Tuning a minibinder against a Burkholderiaceae histidine kinase

The target was a histidine kinase from Burkholderiaceae, possibly a single domain of it.

Target sequence: MTVDLVAVADDVIEFYEPTAEEKGIVFDYRRTAPGAIEVHGDRNLLFEALANLVENAIKFAPDAGHVSVHVFHDATGFGITIADDGPGIAPEERQAVLRRFYRSEASRHTPGNGLGLSLTHAVAGMHGMSIRFNDVPTGCSVTLIRNSGAALIRMAD

Starting minibinder: PSEELLRAIDEAADRVDEPRAKRLLKRMGKYIKENGLPEEKVEELIEDIKDIADEWAELKKAAQ

Predicted starting complex, target first:
Amino acid sequence: MTVDLVAVADDVIEFYEPTAEEKGIVFDYRRTAPGAIEVHGDRNLLFEALANLVENAIKFAPDAGHVSVHVFHDATGFGITIADDGPGIAPEERQAVLRRFYRSEASRHTPGNGLGLSLTHAVAGMHGMSIRFNDVPTGCSVTLIRNSGAALIRMAD
Amino acid sequence: PSEELLRAIDEAADRVDEPRAKRLLKRMGKYIKENGLPEEKVEELIEDIKDIADEWAELKKAAQ
């Protein structure tokens, strides 16, 4: 089944805007893709994977904080970057969080929906995509990414 | 499609009480059965599925 990842992102943003508003979060959505981003997969699985990332960003952002979502498609590939200005995830914990339902000390005390990154990681892999933690000075920045015509070689450091 | 992977998904879906996660696990199983999965992804996904099930077992114990 062909899925438009841009349409999925649009739907996730619309779904979570009320939640972000309740927390006073500035919700920045930006798209630098020339058009539709077609992925072979399952729309509901992709929605839930992206929803989990967005929901976590809202959950960990401070009250009156910022969450950004950036959909991109360029010569090297496509993806969606979700960033927040919360406490973030320590670099040494990133691989453990991706591979297991591992909860950092900061996230153990924050209420959530229980999906975790393990389920999101599983769905991304099924669709030929991966999850990358970006190096940022503050907060957390995560990209759901697929490299155009290339293997998923950017998961390792 | 790998029978081990589909069995792991079915077992996880049976053990997970959270409706959203259970529904997603069942949908993953259906997708893999209908479309397959590249061989190089199978082992990692099995590990992910078992981790999901183990985490829910730990959450249930903590709730007691």

All structures and binding effects described here were predicted by a model, and experiments might show something different.

Round 1 made two mutations in the binder, D14E in helix 1 and K41R in helix 3. Asp14 had no stable contact with the target, and Lys41 only grazed the target's Gly125. The modelled interface improved, and the pair entered the baseline. Arg41 hydrogen-bonded to the backbone of the target's Met126 and lay against Gly128, despite the like charge of nearby Arg146. The binder's Glu44 lost its hydrogen bond to the target's His121. Since Glu14 also stayed clear of the target, arginine's new bond was the likelier cause of the gain, though the mutations were not separated.

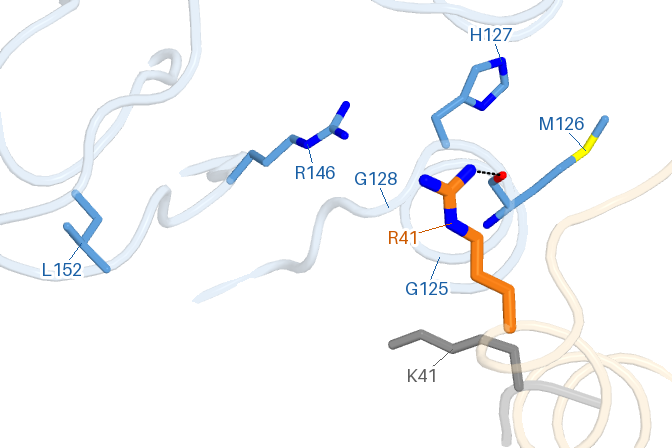
K41R near the target's Met126, Gly128 and Arg146, with the old side chain gray, the new one orange and target residues blue. Here and below, any dashes link polar atoms that lie close in one sampled model; only those that persist from model to model count as bonds in the text.

Round 2 combined L24Q in helix 2 with I52F in helix 3. Leu24 rested on the target's Leu45, Glu48, Leu115 and Leu119, and Ile52 on its Ser118 and Leu119. The pair was expected to hurt binding and was dropped. Gln24 lost the target's Leu119, while Phe52 kept its partners and added Tyr102. A polar amide probably suited the leucine patch poorly, but the bulkier ring could also have been responsible.

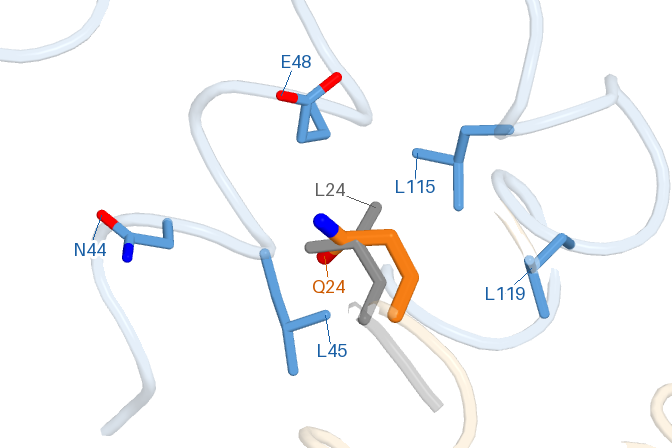
L24Q with the target's Leu45, Glu48, Leu115 and Leu119.

Round 3 tried L59I near the end of helix 3, where the binder's leucine leaned on the target's Arg103. The modelled interface was essentially unchanged, so the baseline stood. Ile59 touched the target's Pro111 instead, apparently trading one loop contact for another of similar value.

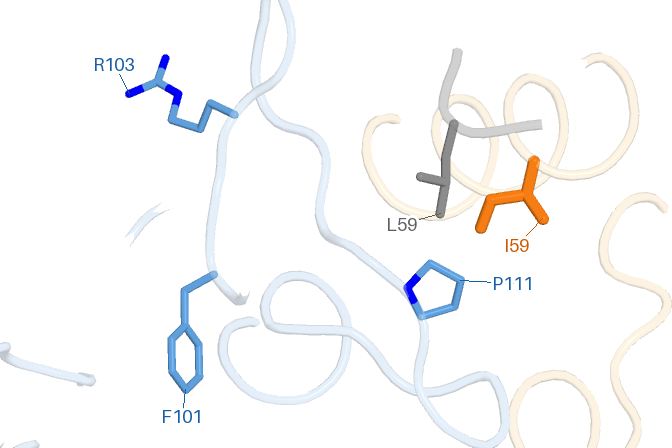
L59I beside the target's Phe101, Arg103 and Pro111.

In round 4, L59F replaced the same leucine, with its contact to the target's Arg103. This was expected neither to help nor to hurt, and it was not kept. Phe59 still met Arg103, while the binder's Leu24 lost the target's Leu115. Extra nonpolar area here seemed to offer little.

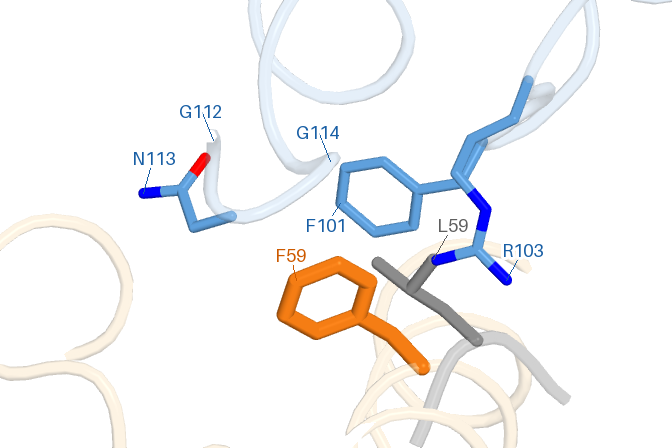
L59F near the target's Phe101 and Arg103.

Round 5 paired Y31F in helix 2 with L59I. Tyr31 lay on the target's Gly41, Asp42 and Met126, and Leu59 on its Arg103. The modelled interface deteriorated, and both were discarded. Phe31 kept the same partners and Ile59 only brushed Arg103, but the binder shifted. Its Asn35 gained a hydrogen bond to the target's His40, while its Leu24 and Met28 lost some packing. Because L59I alone had been neutral, suspicion fell on the missing tyrosine hydroxyl.

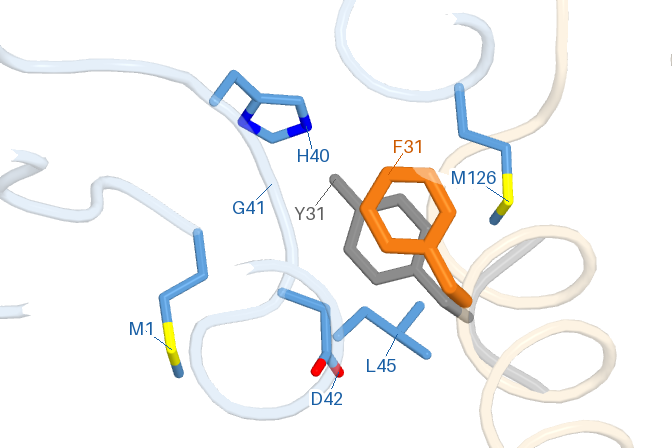
Y31F with the target's Gly41, Asp42 and Met126.

Round 6 introduced M28Y in helix 2, where methionine nestled among the target's Leu45, Ala122 and Met126. The mutation was expected to hurt severely and was rejected. The model could no longer place the binder with confidence, so no new contacts could be read. A flexible methionine can follow a tight nonpolar hollow, whereas a rigid ring with a polar tip probably could not fit.

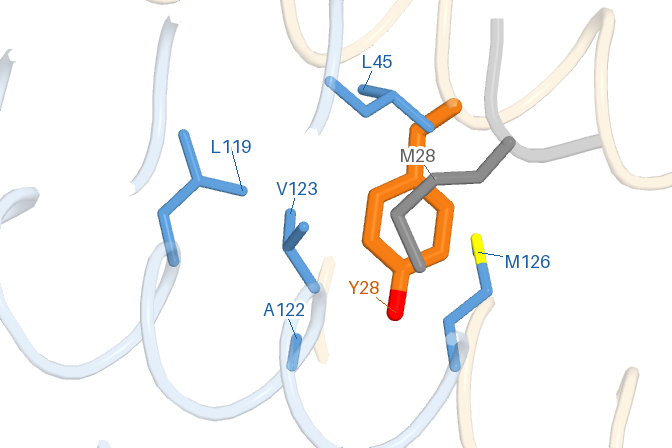
M28Y and the target's Leu45, Ala122 and Met126.

Round 7 made D51F in helix 3. In the baseline, Asp51 had no lasting contact with the target. The mutation was expected to help, and it was carried forward. Phe51 packed against the target's Arg99 and Ser118, and in later models against Arg100, Phe101 and Ser118. The ring probably reached and covered surface that the short, charged aspartate had left unused.

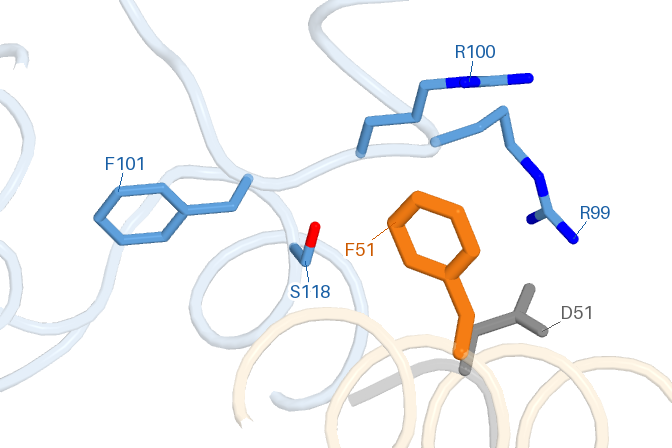
D51F facing the target's Arg99, Arg100, Phe101 and Ser118.

Round 8 applied L59F to the new baseline, in which Leu59 touched the target's Phe101 and Arg103. The modelled interface held level, and leucine stayed. Phe59 made only a glancing contact with Arg103, further suggesting that this position contributed little.

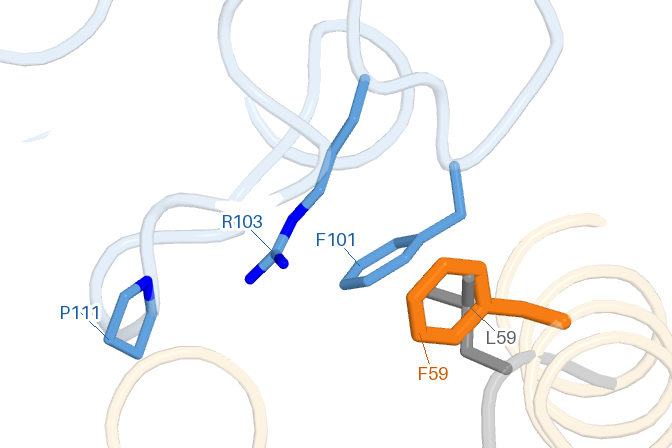
L59F with the target's Phe101, Arg103 and Pro111.

Round 9 tested R41Q, replacing the arginine that bonded to the backbone of the target's Met126 and packed on Gly128. The modelled interface deteriorated, so arginine was retained. Gln41 merely skimmed the target from Gly125 to Gly128. Losing the hydrogen bond apparently cost more than was saved by removing a positive charge near the target's Arg146.

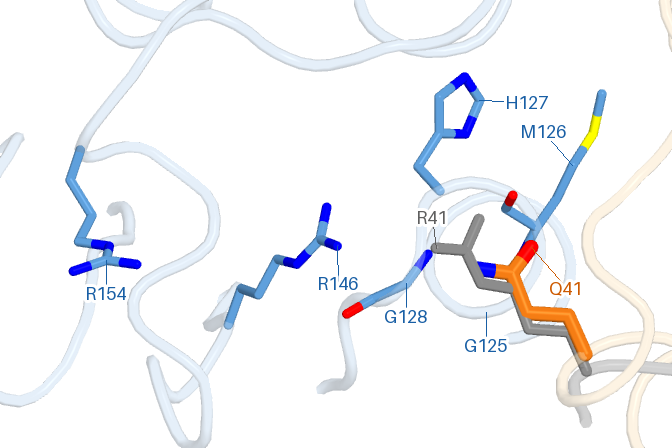
R41Q beside the target's Gly125 to Gly128 and Arg146.

In round 10, L24I altered the leucine lying on the target's Leu45, Glu48, Leu115 and Leu119. This time the modelled interface improved, and Ile24 joined the baseline. Isoleucine kept only Glu48 and Leu119 as partners, but the binder's Met28 now also reached the target's Val123. The differently branched side chain may have let its neighbour settle more snugly, although the contacts did not fully explain the gain.

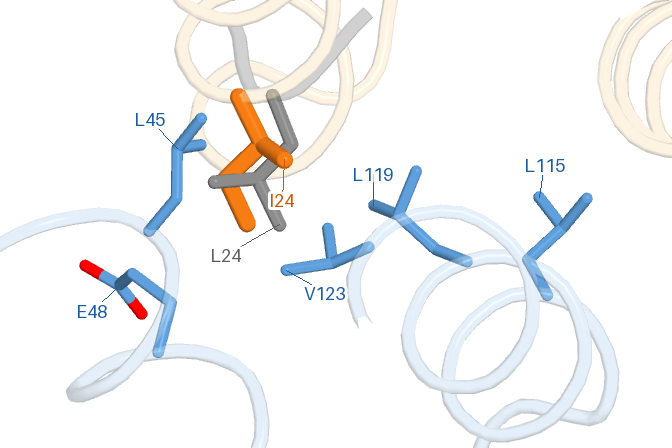
L24I among the target's Leu45, Glu48, Leu115, Leu119 and Val123.

Round 11 brought together R41W and F51Y. Arg41 held its backbone bond to the target's Met126, and Phe51 covered the target's Arg100, Phe101 and Ser118. Together they were expected to hurt, and neither was kept. Trp41 lay along the target's Met126, His127 and Gly128 without the hydrogen bond, and Tyr51 retained only Ser118. Either loss could have accounted for the decline.

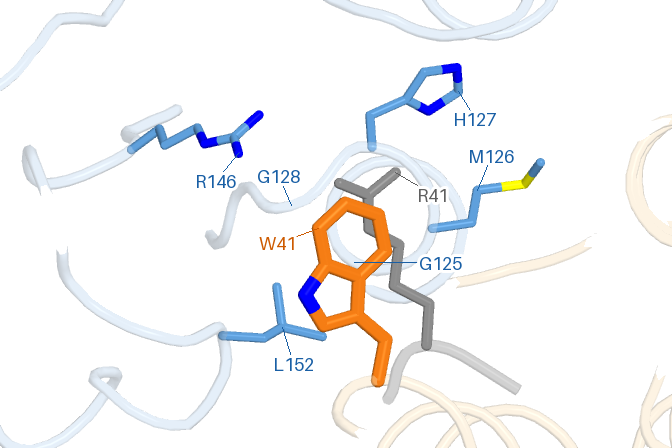
R41W near the target's Met126, His127 and Gly128.

Round 12 made D48I in helix 3, where aspartate hydrogen-bonded to the target's His121 and touched Ala122. The modelled interface deteriorated, leaving the baseline as it was. Ile48 packed on both residues but could form no side-chain hydrogen bond. The histidine seemed to need a polar partner more than nonpolar cover.

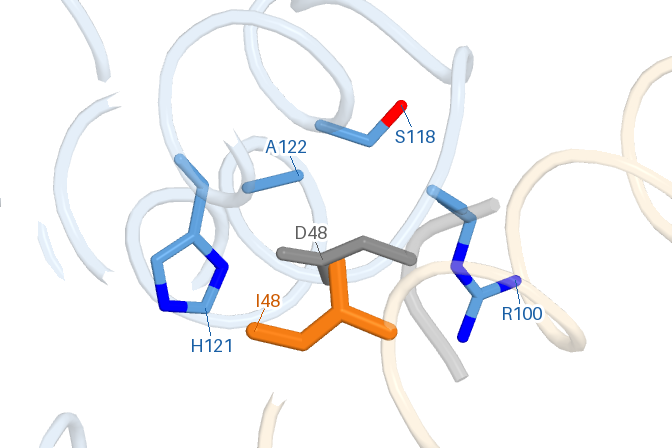
D48I with the target's His121 and Ala122.

Round 13 returned to M28Y, with the methionine now touching the target's Val123 as well as Leu45, Ala122 and Met126. The modelled interface deteriorated sharply, and Met28 remained. Again no reliable binding arrangement emerged, suggesting that the intervening mutations had made no room for the ring.

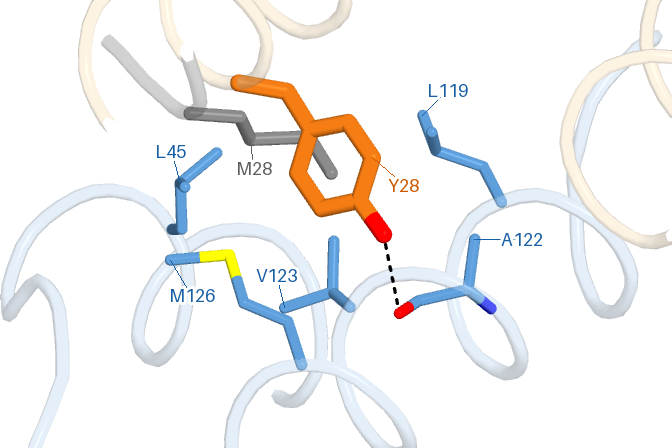
M28Y against the target's Leu45, Ala122, Val123 and Met126.

Round 14 combined A21F with M28Y, both in helix 2. Ala21 lightly touched the target's Leu119, and Met28 occupied the same hollow as before. The pair was expected to hurt greatly and was set aside. The binder's placement was uncertain, but since M28Y alone had that effect, nothing could be concluded about Phe21.

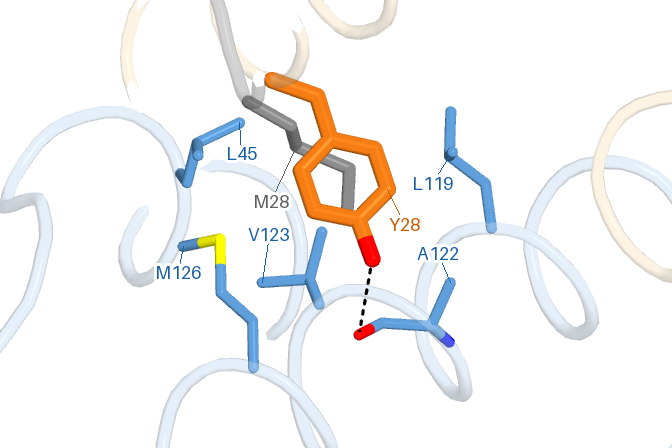
M28Y, made together with A21F, near the target's Leu45, Leu119, Ala122 and Met126.

Round 15 shortened a side chain in helix 3 with E44D. Glu44 by then only grazed the target's His121. No real change in binding was expected, and glutamate stayed. Asp44 made no stable target contact, so the slight touch it gave up had probably mattered little.

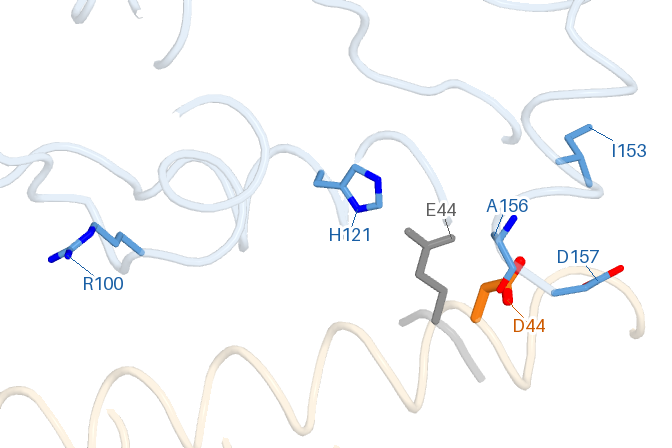
E44D near the target's Arg100 and His121.

Round 16 tried R41N in place of the arginine that engaged the target's Met126 backbone and Gly128. The mutation was expected to hurt and was not adopted. Asn41 just brushed the target's Gly125, Met126 and Gly128. Like glutamine, it could donate a hydrogen bond in principle but was probably too short to make this one.

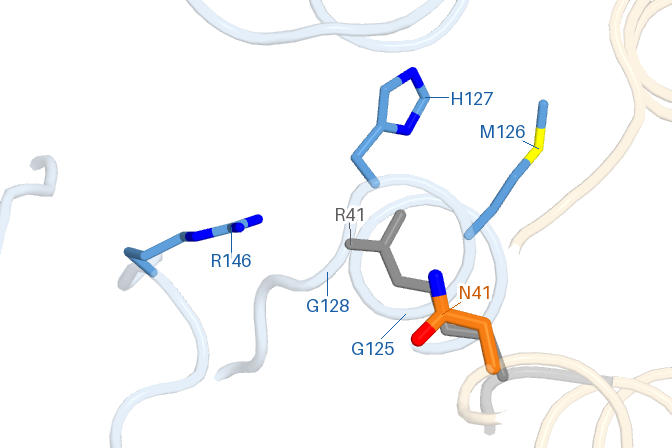
R41N with the target's Gly125, Met126 and Gly128.

Round 17 joined Y31F to F51A. Tyr31 sat on the target's Gly41, Asp42 and Met126, and Phe51 on its Arg100, Phe101 and Ser118. The modelled interface deteriorated, and the baseline was kept. Phe31 preserved its contacts, Ala51 had no steady ones, and the binder's Ile32 lost the target's Met126. Removing the ring that helped in round 7 was a plausible cause, though Y31F may have contributed.

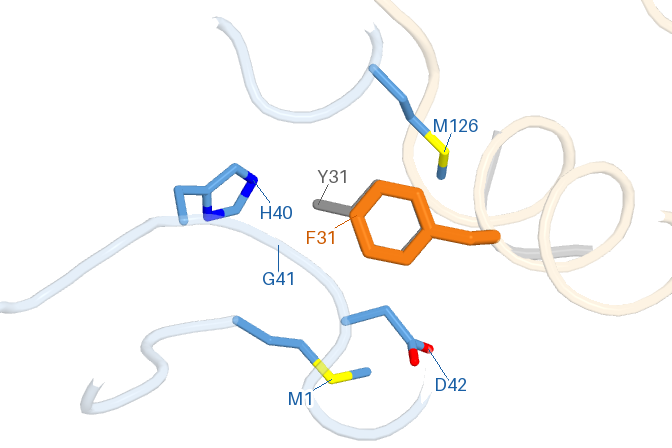
Y31F beside the target's His40, Gly41, Asp42 and Met126.

Round 18 made I49Q in helix 3, at an isoleucine in only faint contact with the target's Ala122. A large deterioration of the modelled interface followed, and the mutation was rejected. Gln49 touched Ala122 just as faintly, and the binder's Ile32 lost the target's Met126. These contacts hardly explained so large an effect. Ile49 may have supported the binder's own core, where a polar residue could unsettle the helices.

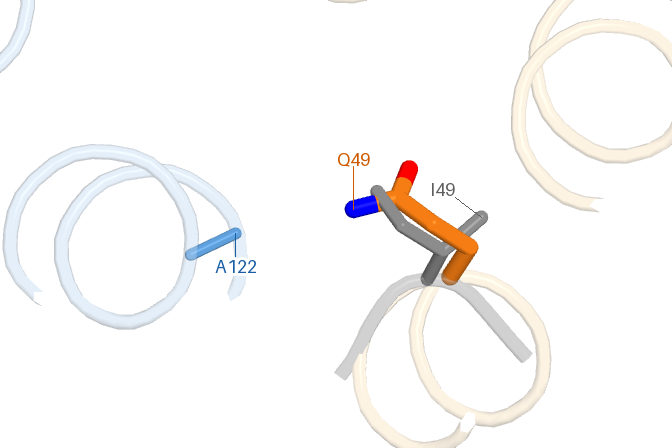
I49Q opposite the target's Ala122.

Round 19 paired R27Y in helix 2 with E47P in helix 3. Arg27 formed a salt bridge with the target's Asp42 and packed on its Asn44 and Leu45, while Glu47 grazed its Arg100. The combination was expected to hurt badly and was discarded. Tyr27 kept the target's Asn44 and Leu45 but lost Asp42, and Pro47 had no stable contact. The binder's Asp48 also lost its bond to the target's His121. Both the broken salt bridge and a proline distorting the helix were likely costs, and they could not be told apart.

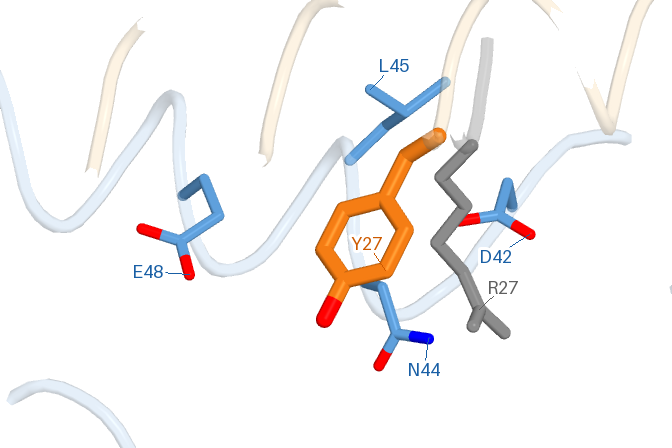
R27Y with the target's Asp42, Asn44 and Leu45.

The best design was the baseline set in round 10, carrying D14E, L24I, K41R and D51F. Its interface was confidently predicted and was expected to be far better than that of the start.

Final minibinder: PSEELLRAIDEAAERVDEPRAKRILKRMGKYIKENGLPEERVEELIEDIKFIADEWAELKKAAQ

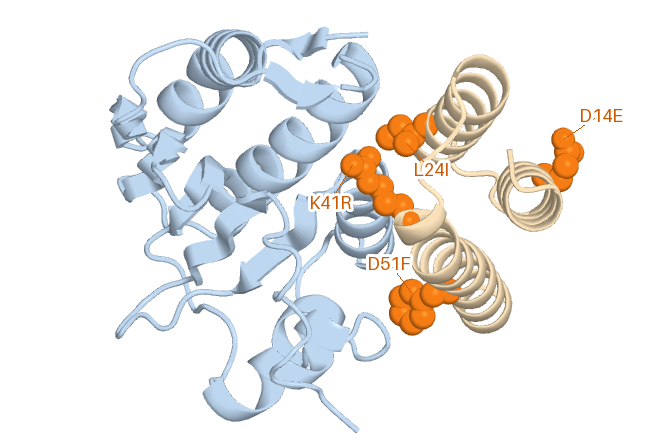
The final complex, with the target pale blue, the binder pale orange and the side chains changed from the start as orange spheres.

The predictions favored a nonpolar centre fitted closely to the target's Leu45, Leu115, Leu119, Ala122, Val123 and Met126. On the binder, this meant flexible methionine at 28 and isoleucine at 24, supported by Leu25, Ile32, Leu37, Leu45, Ile52 and Trp56. Phenylalanine at 51 extended the covered surface toward the target's Arg100 and Phe101. Tyrosine at 31 appeared preferable to phenylalanine, though that mutation was never made alone.

Around this centre, the predictions favored long arginine at binder position 41 for the target's Met126 backbone, and aspartate at 48 for its His121. The binder's Arg27 formed a salt bridge with the target's Asp42, and its Arg20 with the target's Glu48 and Glu55, although neither arginine was tested alone. Binder positions 44 and 59 tolerated the substitutions tried without benefit. The clearest things to avoid were tyrosine at 28, polar glutamine at 49, shorter amides at 41 and a nonpolar replacement at 48, along with the combination of losing Arg27 and putting proline in helix 3.